The target is an HMA domain-containing protein from Bacteroidota, and the sequence may be one domain of it. The binder is a nanobody of 119 residues.

Target sequence: MELLLFRTDIKSKKKVKSLKPTFNNHSEIIKWSIDLEDIDNVLRIEATKKLSEEDVIKLVQLKGFYIKILPD

Starting binder sequence: QVKLQESGGGLVQPGGSLRLSCASSVPISTFYFMGWYRQAPGKQRELVAGIFSSGYTGYADSVKGRFTISRDDAKNTVFLQMNSLTTEDTAVYYCNAGLRTSRGSEDYWGQGTQVTVSS

Predicted structure:
Amino acid sequence: MELLLFRTDIKSKKKVKSLKPTFNNHSEIIKWSIDLEDIDNVLRIEATKKLSEEDVIKLVQLKGFYIKILPD
Amino acid sequence: QVKLQESGGGLVQPGGSLRLSCASSVPISTFYFMGWYRQAPGKQRELVAGIFSSGYTGYADSVKGRFTISRDDAKNTVFLQMNSLTTEDTAVYYCNAGLRTSRGSEDYWGQGTQVTVSS
């Protein structure tokens, strides 16, 4: 199990809803959440080792959102 | 050394179709991701279609149902079939490939091919 963290521009429940089909139907994503109250709108993904940070970046960019790996 | 070469761009009338090709100098099985970005004048480059090494394909909402990405591993080529084109699709289209590295990824880009949709 891997924990993946990203900063995003996903600032509303409507935008979160648009990602649900992509994330909920992905066999390598175990759990995901977006912190709408956080200034960085952090996307948290619990995933198998088969899913990389780069995979998530492309999936989110296809929906037109900003995303970057969250620095430590 | 990875090189990507796009082809198939050109001028087409609204409602028409084009097929873009992206040939790779290395086996495309080496990439975790191949996709097509586009950039219209004065706009940011946007990802419009992608194919992952898992076989998953994804599309931007603006092209979903009209564009189809596919790959031919024997030819080391990725294709973008573009149907029902509108003037909003006018842009330079760039092929992109992602290679996983021990420290993240490395992206490779083609030179771009112009697609112009006009009546």
């Amino acid at each position: 199990m891997e924990l993946l963290l990203f900063r995003t521009d996903i600032k509303s429940k409507k935008k979160v809803k648009s990602l649900k089909p992509t994330f909920n139907n992905h066999s390598e994503i175990i759990k995901w959440s977006i912190d709408l109250e956080d200034i960085d709108n952090v996307l948290r993904i619990e995933a198998t080792k088969k899913l990389s940070e780069e995979d998530v970046i492309k999936l989110v960019q296809l929906k037109g959102f900003y995303i970057k790996i969250l620095p430590d | 050394q990875v090189k990507l070469q796009e082809s198939g761009g050109g001028l087409v009338q609204p409602g028409g179709s084009l097929r873009l090709s992206c040939a790779s100098s290395v086996p495309i099985s080496t990439f975790y991701f191949m996709g097509w970005y586009r950039q219209a004048p004065g706009k940011q480059r946007e990802l419009v279609a992608g194919i992952f090494s898992s076989g998953y394909t994804g599309y931007a909402d603006s092209v979903k149902g009209r564009f189809t990405i596919s790959r031919d591993d024997a030819k080391n080529t990725v294709f973008l079939q573009m149907n029902s084109l509108t003037t909003e699709d006018t842009a330079v289209y760039y092929c992109n490939a992602g290679l996983r590295t021990s420290r993240g990824s490395e992206d490779y880009w083609g030179q771009g091919t112009q697609v112009t949709v006009s009546s």

All structures and outcomes reported here were computed, not measured, and whether any of these designs really binds is unknown.

In the starting model, the nanobody sat mainly on a target helix carrying Glu54, Asp55, Lys58, Leu59, Gln61, Leu62 and Lys63. From CDR1, binder Tyr32 lay against target Glu54 and Phe33 against Lys58. From CDR2, Phe52 covered Asp55, Lys58 and Leu59, while Tyr56 also touched Leu59. CDR3 brought mostly polar contacts: Arg100 formed a salt bridge with Asp55, Asp107 formed one with Lys58, Asn96 hydrogen-bonded to Lys58, and Ser105 rested on Glu54. The framework contributed Tyr37, hydrogen-bonded to Lys58 and Gln61, Leu47 against Gln61 and Leu62, and Asp61, paired with Lys63. Binder Lys64 also lay near Lys63, a pairing of like charges. This design was the first incumbent.

## Round 1: F33L, F52L and S105N

Probably, F33L, F52L and S105N together leave the binder binding the target much less tightly, so the incumbent stood. Phe33 had packed against target Lys58, Phe52 against Asp55, Lys58 and Leu59, and Ser105 against Glu54. The variant's placement was too uncertain for its new contacts to be read. Two mutations replaced aromatic rings with smaller aliphatic chains, which may have cost contact surface, but the round could not divide the loss among the three.

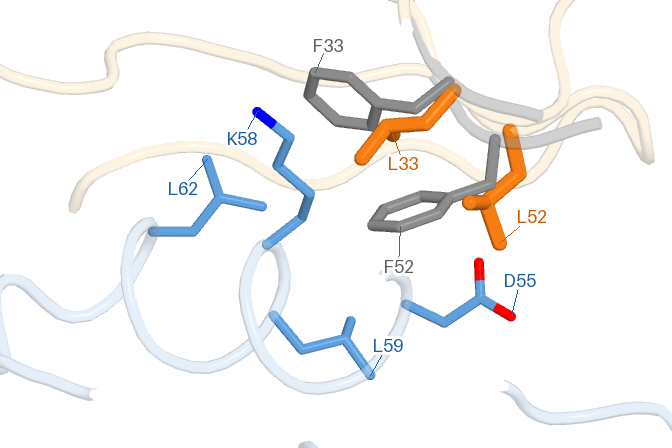
F52L and F33L in close-up, with the old side chains gray, the new ones orange and target residues Asp55, Lys58, Leu59 and Leu62 blue, the variant being laid onto the earlier design's pose. These views use one predicted model apiece and draw its polar contacts as dashes; a bond that most other predictions lack is treated as absent in the text.

## Round 2: Y32E, G58P and G104E

Binding after Y32E, G58P and G104E was predicted to be weaker, and the incumbent was kept. Tyr32 had packed on target Glu54, Gly104 had lightly touched the same residue, and Gly58 had grazed Leu62. No reliable arrangement emerged for the replacements. Two of them placed new acids where the incumbent met an acidic target residue, so charge repulsion is a plausible contributor. The effect of G58P could not be separated.

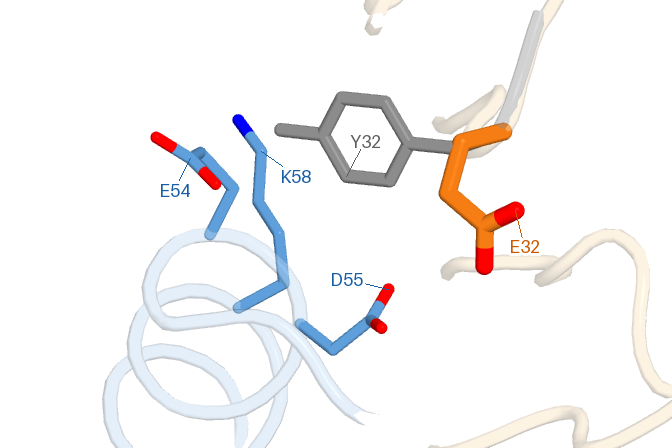
Y32E, laid onto the earlier design's pose, with target residues Glu54, Asp55 and Lys58.

## Round 3: Y32F and F52W

For the variant with Y32F and F52W, target affinity was predicted to be higher than the incumbent's, and both mutations were carried forward. Phe32 kept the packing on target Glu54 that Tyr32 had made. Trp52 still covered Lys58 and Leu59, reached Leu62 as well, and exchanged its packing on Asp55 for a hydrogen bond. The larger ring, which also has a polar N–H group, may suit this mixed surface, although this round alone could not assign the gain to either mutation.

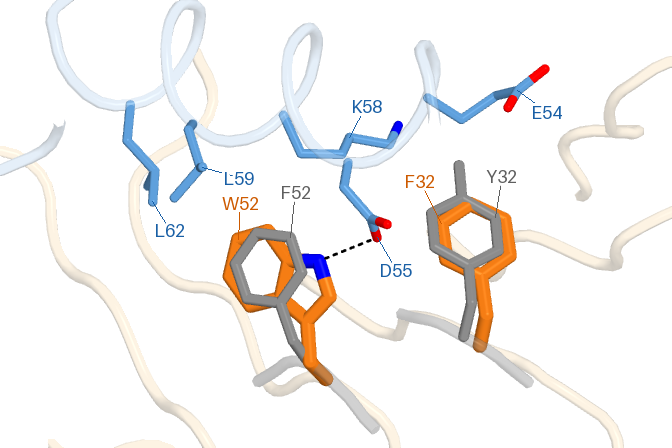
F52W and Y32F beside target residues Glu54, Asp55, Lys58, Leu59 and Leu62.

## Round 4: Y59F

Y59F was predicted to have no appreciable effect on binding to the target, and the incumbent kept Tyr59. This CDR2 residue made only slight contact with target Leu62, and Phe59 did the same. The mutation removed a hydroxyl group but kept the aromatic ring, so the hydroxyl probably contributes little here.

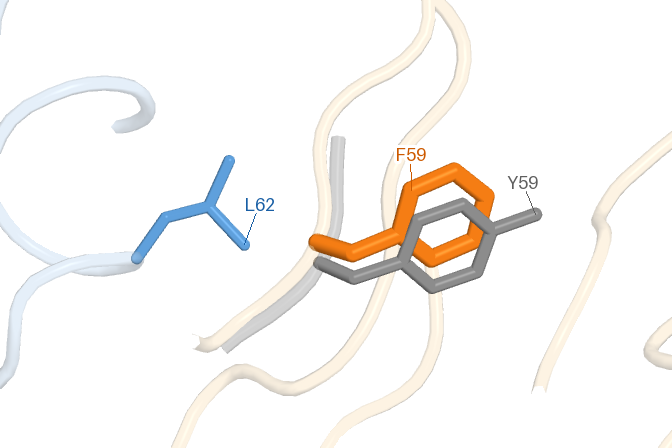
Y59F beside target residue Leu62.

## Round 5: Y56R

Probably, Y56R leaves the binder binding the target more tightly, and Arg56 joined the incumbent. In CDR2, Tyr56 had packed on target Leu59. Arg56 gave up that firm packing for light contacts with Thr22, Asn25, His26 and Leu59. A long, polar side chain may suit this more polar edge of the site, but such slight contacts do not fully explain the predicted gain.

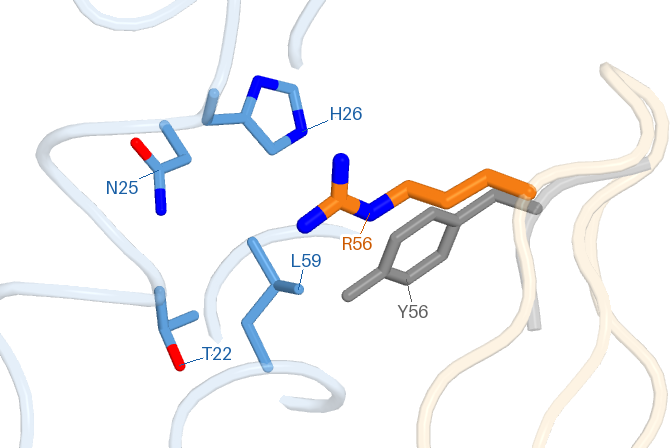
Y56R beside target residues Thr22, Asn25, His26 and Leu59.

## Round 6: G104M

Binding after G104M was predicted to be weaker, so Gly104 remained. In CDR3, this glycine had lightly touched target Glu54, whereas Met104 held no steady contact with the target. A bulky, nonpolar side chain next to an acid probably offers little in return for the space it takes up.

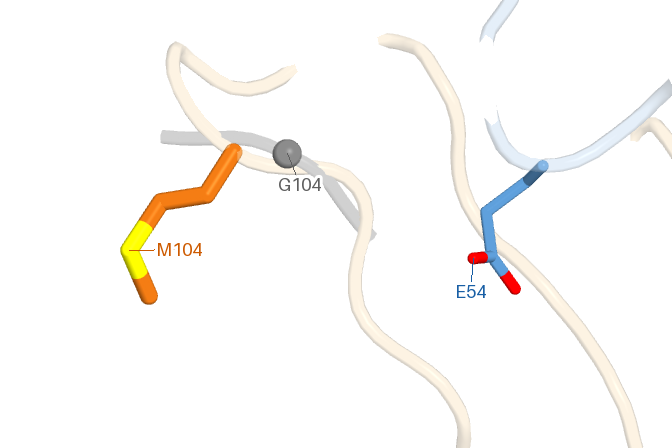
G104M beside target residue Glu54.

## Round 7: F33L and Y59E

For the variant with F33L and Y59E, target affinity was predicted to be far lower than the incumbent's, and neither mutation was kept. Phe33 had packed on target Lys58, and Tyr59 had lightly touched Leu62. The new contacts could not be assigned with confidence. Leucine lacks the aromatic ring, and glutamate puts a charge near a nonpolar residue. Either change could have hurt, and the pair did not show which mattered more.

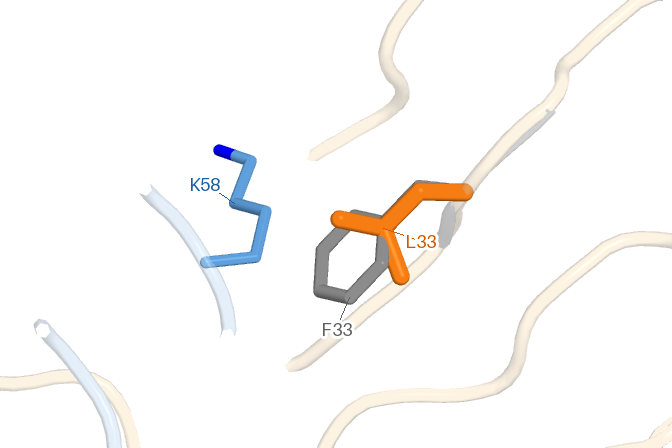
F33L, laid onto the earlier design's pose, with target residue Lys58.

## Round 8: F33S

F33S was predicted to be strongly unfavorable for binding to the target, and Phe33 stayed. With only one mutation, this round tested the position directly. The phenylalanine had packed on target Lys58, while the serine variant gave no trustworthy placement. Serine is small and polar, so it probably cannot replace the surface that the ring laid against the lysine.

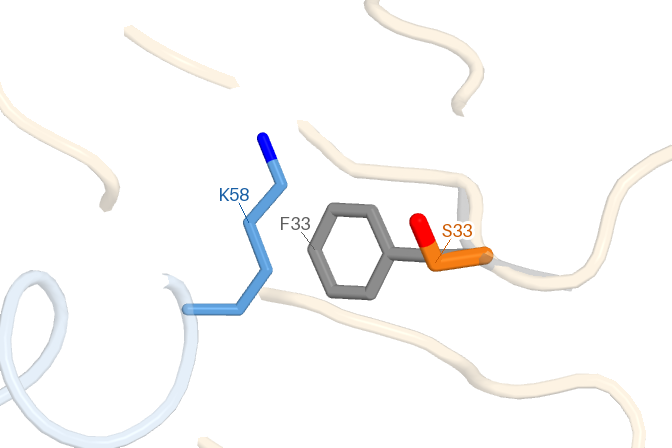
F33S, laid onto the earlier design's pose, with target residue Lys58.

## Round 9: D107E

Probably, D107E leaves the binder binding the target about as tightly as before, and the incumbent kept Asp107. This CDR3 residue formed a salt bridge with target Lys58, and Glu107 formed the same one. Both side chains are negatively charged, and the extra length of glutamate appears to be tolerated.

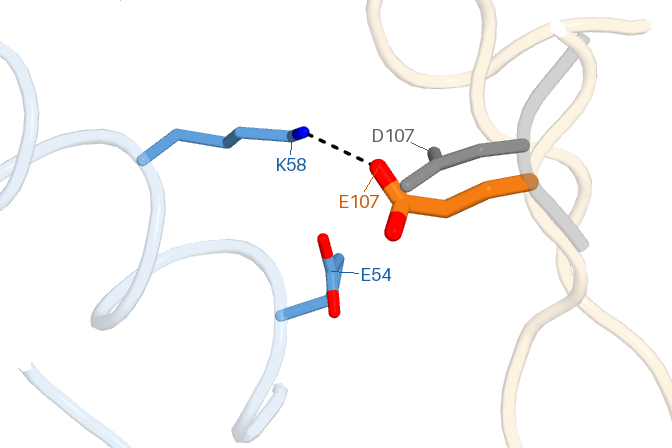
D107E beside target residues Glu54 and Lys58.

## Round 10: W52F

Binding after W52F was predicted to be weaker, and Trp52 was retained. Phe52 packed on target Asp55, Lys58 and Leu59, but lost the tryptophan's hydrogen bond to Asp55 and its contact with Leu62. This single mutation isolated what round 3 could not: in the incumbent, tryptophan was favored over phenylalanine at position 52, probably for its greater size and its polar N–H group.

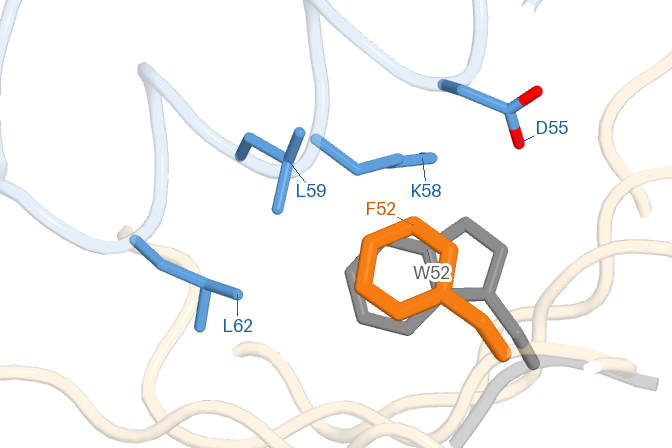
W52F beside target residues Asp55, Lys58, Leu59 and Leu62.

## Round 11: F33Y

For variant F33Y, target affinity was predicted to be far lower than the incumbent's, so Phe33 was kept. Phenylalanine had packed on target Lys58, and no dependable contact could be read for tyrosine. The two residues differ by one hydroxyl group. Its added size or polarity may not be accommodated here, which would mean that an aromatic ring alone is not enough.

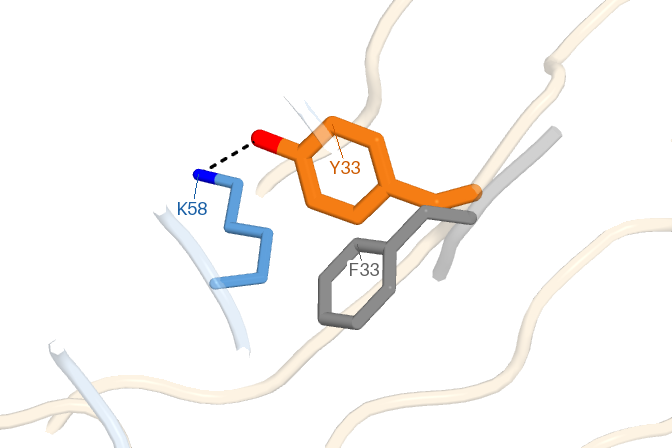
F33Y beside target residue Lys58.

## Round 12: F33I, R56H and S105Y

F33I, R56H and S105Y were together predicted to be strongly unfavorable for binding to the target, and all three were dropped. Phe33 had packed on target Lys58, Ser105 on Glu54, and Arg56 had made light contacts with Thr22, Asn25, His26 and Leu59. The replacements had no reliable placement. Loss of the ring at position 33 is a likely contributor, given the result for F33S, but the other two mutations were not isolated.

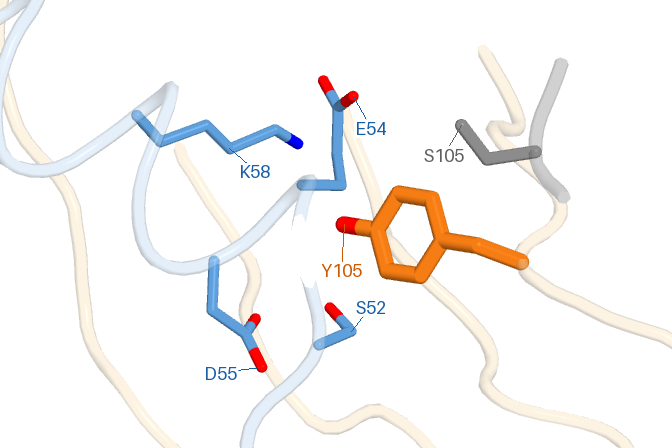
S105Y beside target residues Ser52, Glu54, Asp55 and Lys58.

## Round 13: F32Y, G58E and N96K

Probably, F32Y, G58E and N96K together leave the binder binding the target much less tightly, and the incumbent was unchanged. Phe32 had packed on target Glu54, Gly58 had brushed Leu62, and Asn96 had hydrogen-bonded to Lys58. The variant's contacts could not be resolved. N96K set a positive charge where the binder had met a target lysine, so repulsion may have contributed, though the combination hides each mutation's share.

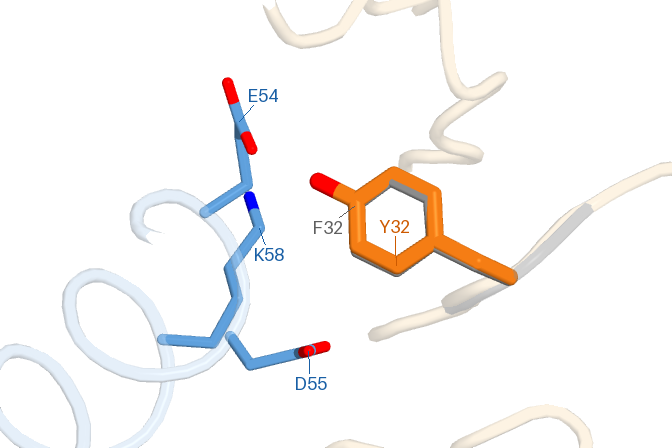
F32Y, laid onto the earlier design's pose, with target residues Glu54, Asp55 and Lys58.

## Round 14: W52V

Binding after W52V was predicted to be much weaker, and Trp52 stayed in place. The tryptophan had hydrogen-bonded to target Asp55 and packed on Lys58, Leu59 and Leu62, whereas valine yielded no confident arrangement. Valine is much smaller and has no polar group in its side chain, so it probably cannot supply either kind of contact.

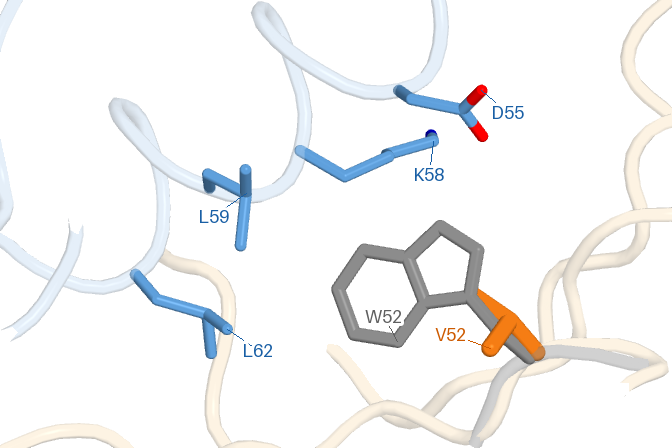
W52V, laid onto the earlier design's pose, with target residues Asp55, Lys58, Leu59 and Leu62.

## Round 15: F33Y, R56Y and G58S

For the variant with F33Y, R56Y and G58S, target affinity was predicted to be far lower than the incumbent's, and none of the mutations was adopted. Phe33 had packed on target Lys58, Arg56 had made light contacts around His26, and Gly58 had touched Leu62. The new contacts remained unclear. F33Y had already been predicted to be strongly harmful by itself, so it may account for much of the loss. The effects of R56Y and G58S remained unresolved.

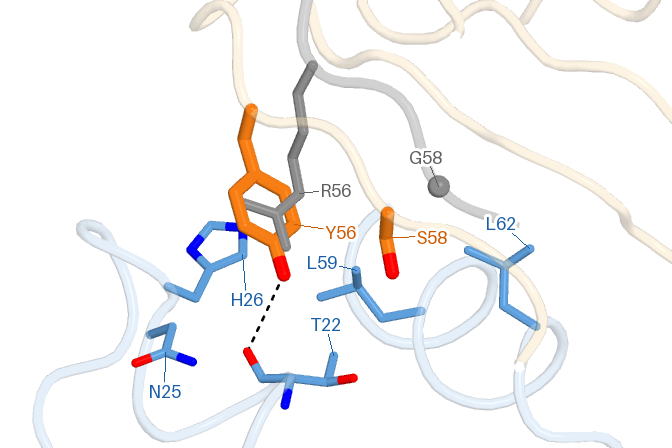
R56Y and G58S beside target residues Thr22, Asn25, His26, Leu59 and Leu62.

## Round 16: G58K

G58K was predicted to be strongly unfavorable for binding to the target, and Gly58 was kept. The glycine had only grazed target Leu62, and the lysine could not be placed reliably. Here the position was tested alone. A long, charged side chain probably does not fit where the incumbent had no side chain at all.

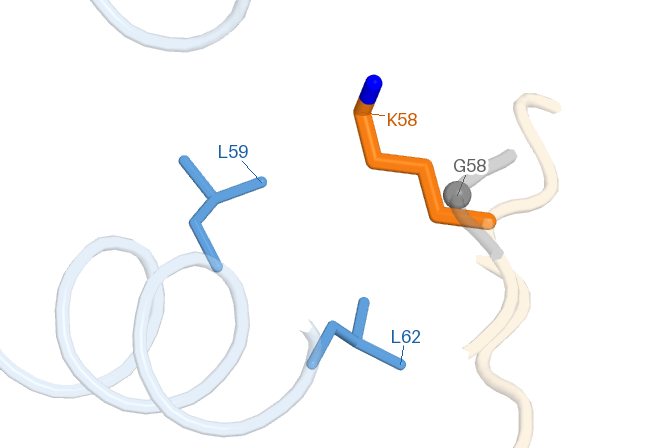
G58K beside target residues Leu59 and Leu62.

## Round 17: Y59L, S105A and E106I

Probably, Y59L, S105A and E106I together leave the binder binding the target more tightly, and all three entered the incumbent. The contacts barely changed: Leu59 still lightly touched target Leu62, Ala105 still packed on Glu54, and position 106 had no steady target contact before or after. They therefore do not explain the predicted gain, nor does the round show which mutation was responsible.

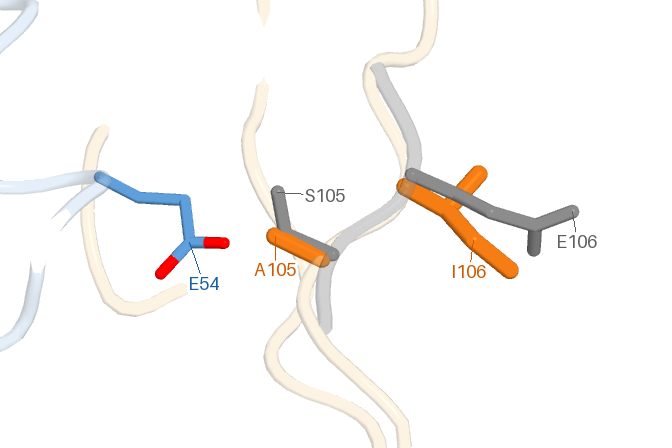
S105A and E106I beside target residue Glu54.

## Round 18: R100D

Binding after R100D was predicted to be much weaker, and Arg100 remained. In CDR3, the arginine had formed a salt bridge with target Asp55 and a hydrogen bond to Ser52. Asp100 kept only faint contact with Ser52 and Glu54. The mutation reversed the charge beside acidic target residues, probably replacing attraction with repulsion.

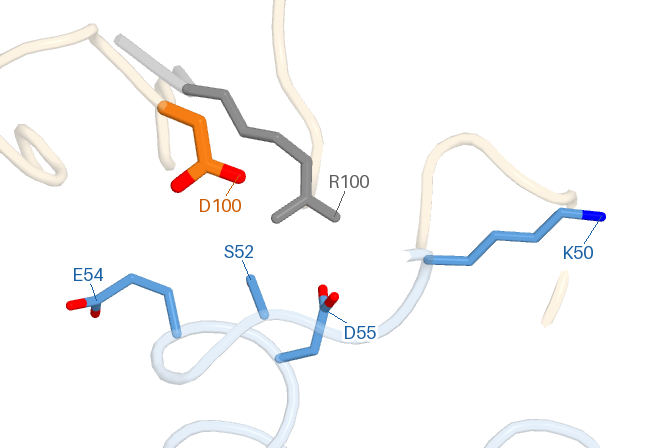
R100D beside target residues Lys50, Ser52, Glu54 and Asp55.

## Round 19: G58D

For variant G58D, target affinity was predicted to be far lower than the incumbent's, and Gly58 was retained. Asp58 packed on target Leu62, where glycine had made only slight contact, and binder Tyr37 gained packing on Gln61. Meanwhile, Trp52 lost its hydrogen bond to Asp55 and its contact with Leu62, and Arg56 lost its packing on His26. The added side chain probably disturbed more useful neighbors.

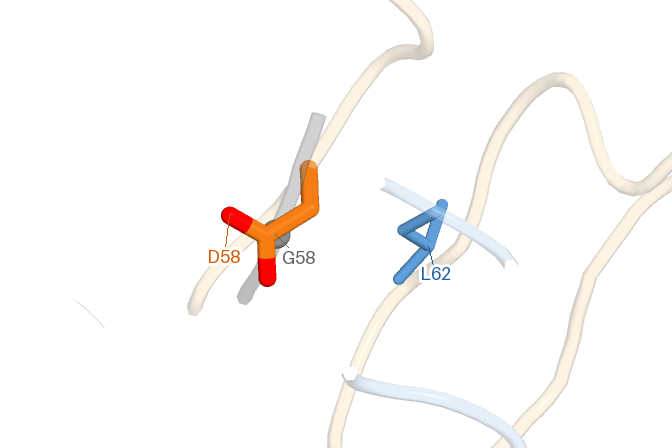
G58D beside target residue Leu62.

## The final design

The best design overall was the incumbent from round 17, carrying Y32F, F52W, Y56R, Y59L, S105A and E106I. It was predicted to bind far better than the starting design, with moderate confidence in its modelled interface.

Final binder sequence: QVKLQESGGGLVQPGGSLRLSCASSVPISTFFFMGWYRQAPGKQRELVAGIWSSGRTGLADSVKGRFTISRDDAKNTVFLQMNSLTTEDTAVYYCNAGLRTSRGAIDYWGQGTQVTVSS

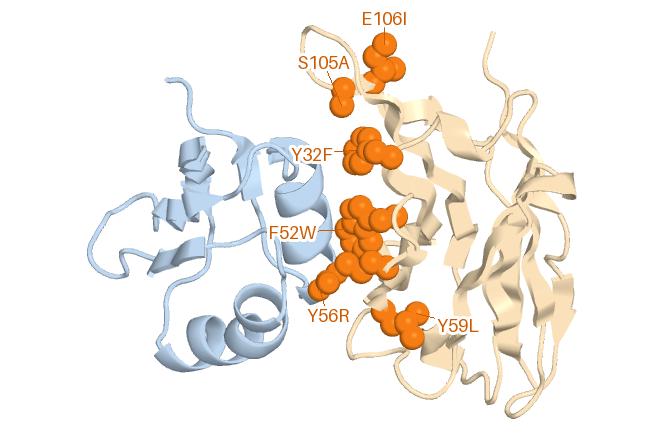
The whole final complex, with the target in pale blue, the binder in pale orange and the side chains that differ from the start shown as orange spheres.

## What this target wants from a binder

The predictions favor a nonpolar and aromatic core set against the target's Lys58, Leu59 and Leu62, surrounded by matched charges. Position 33 had the strictest preference: phenylalanine was favored, serine and tyrosine each failed badly alone, and leucine and isoleucine appeared only in failing combinations. At position 52, a large aromatic residue able to hydrogen-bond was favored, with tryptophan ahead of phenylalanine and valine far behind.

Charge should complement the target. Arginine at position 100 suits Asp55, while an acid there was strongly disfavored. An acid at position 107 suits Lys58, and aspartate and glutamate served about equally well. Asn96 is worth keeping for its hydrogen bond to Lys58, though its replacement was tested only in combination.

Glycine is the safest choice at position 58, where lysine and aspartate, of opposite charge, each did badly alone. Gly104 also appears preferable to methionine. Arginine was favored over tyrosine at position 56, for reasons the contacts only partly show. The evidence is looser for phenylalanine at position 32, leucine at 59, alanine at 105 and isoleucine at 106, since each was adopted alongside other mutations.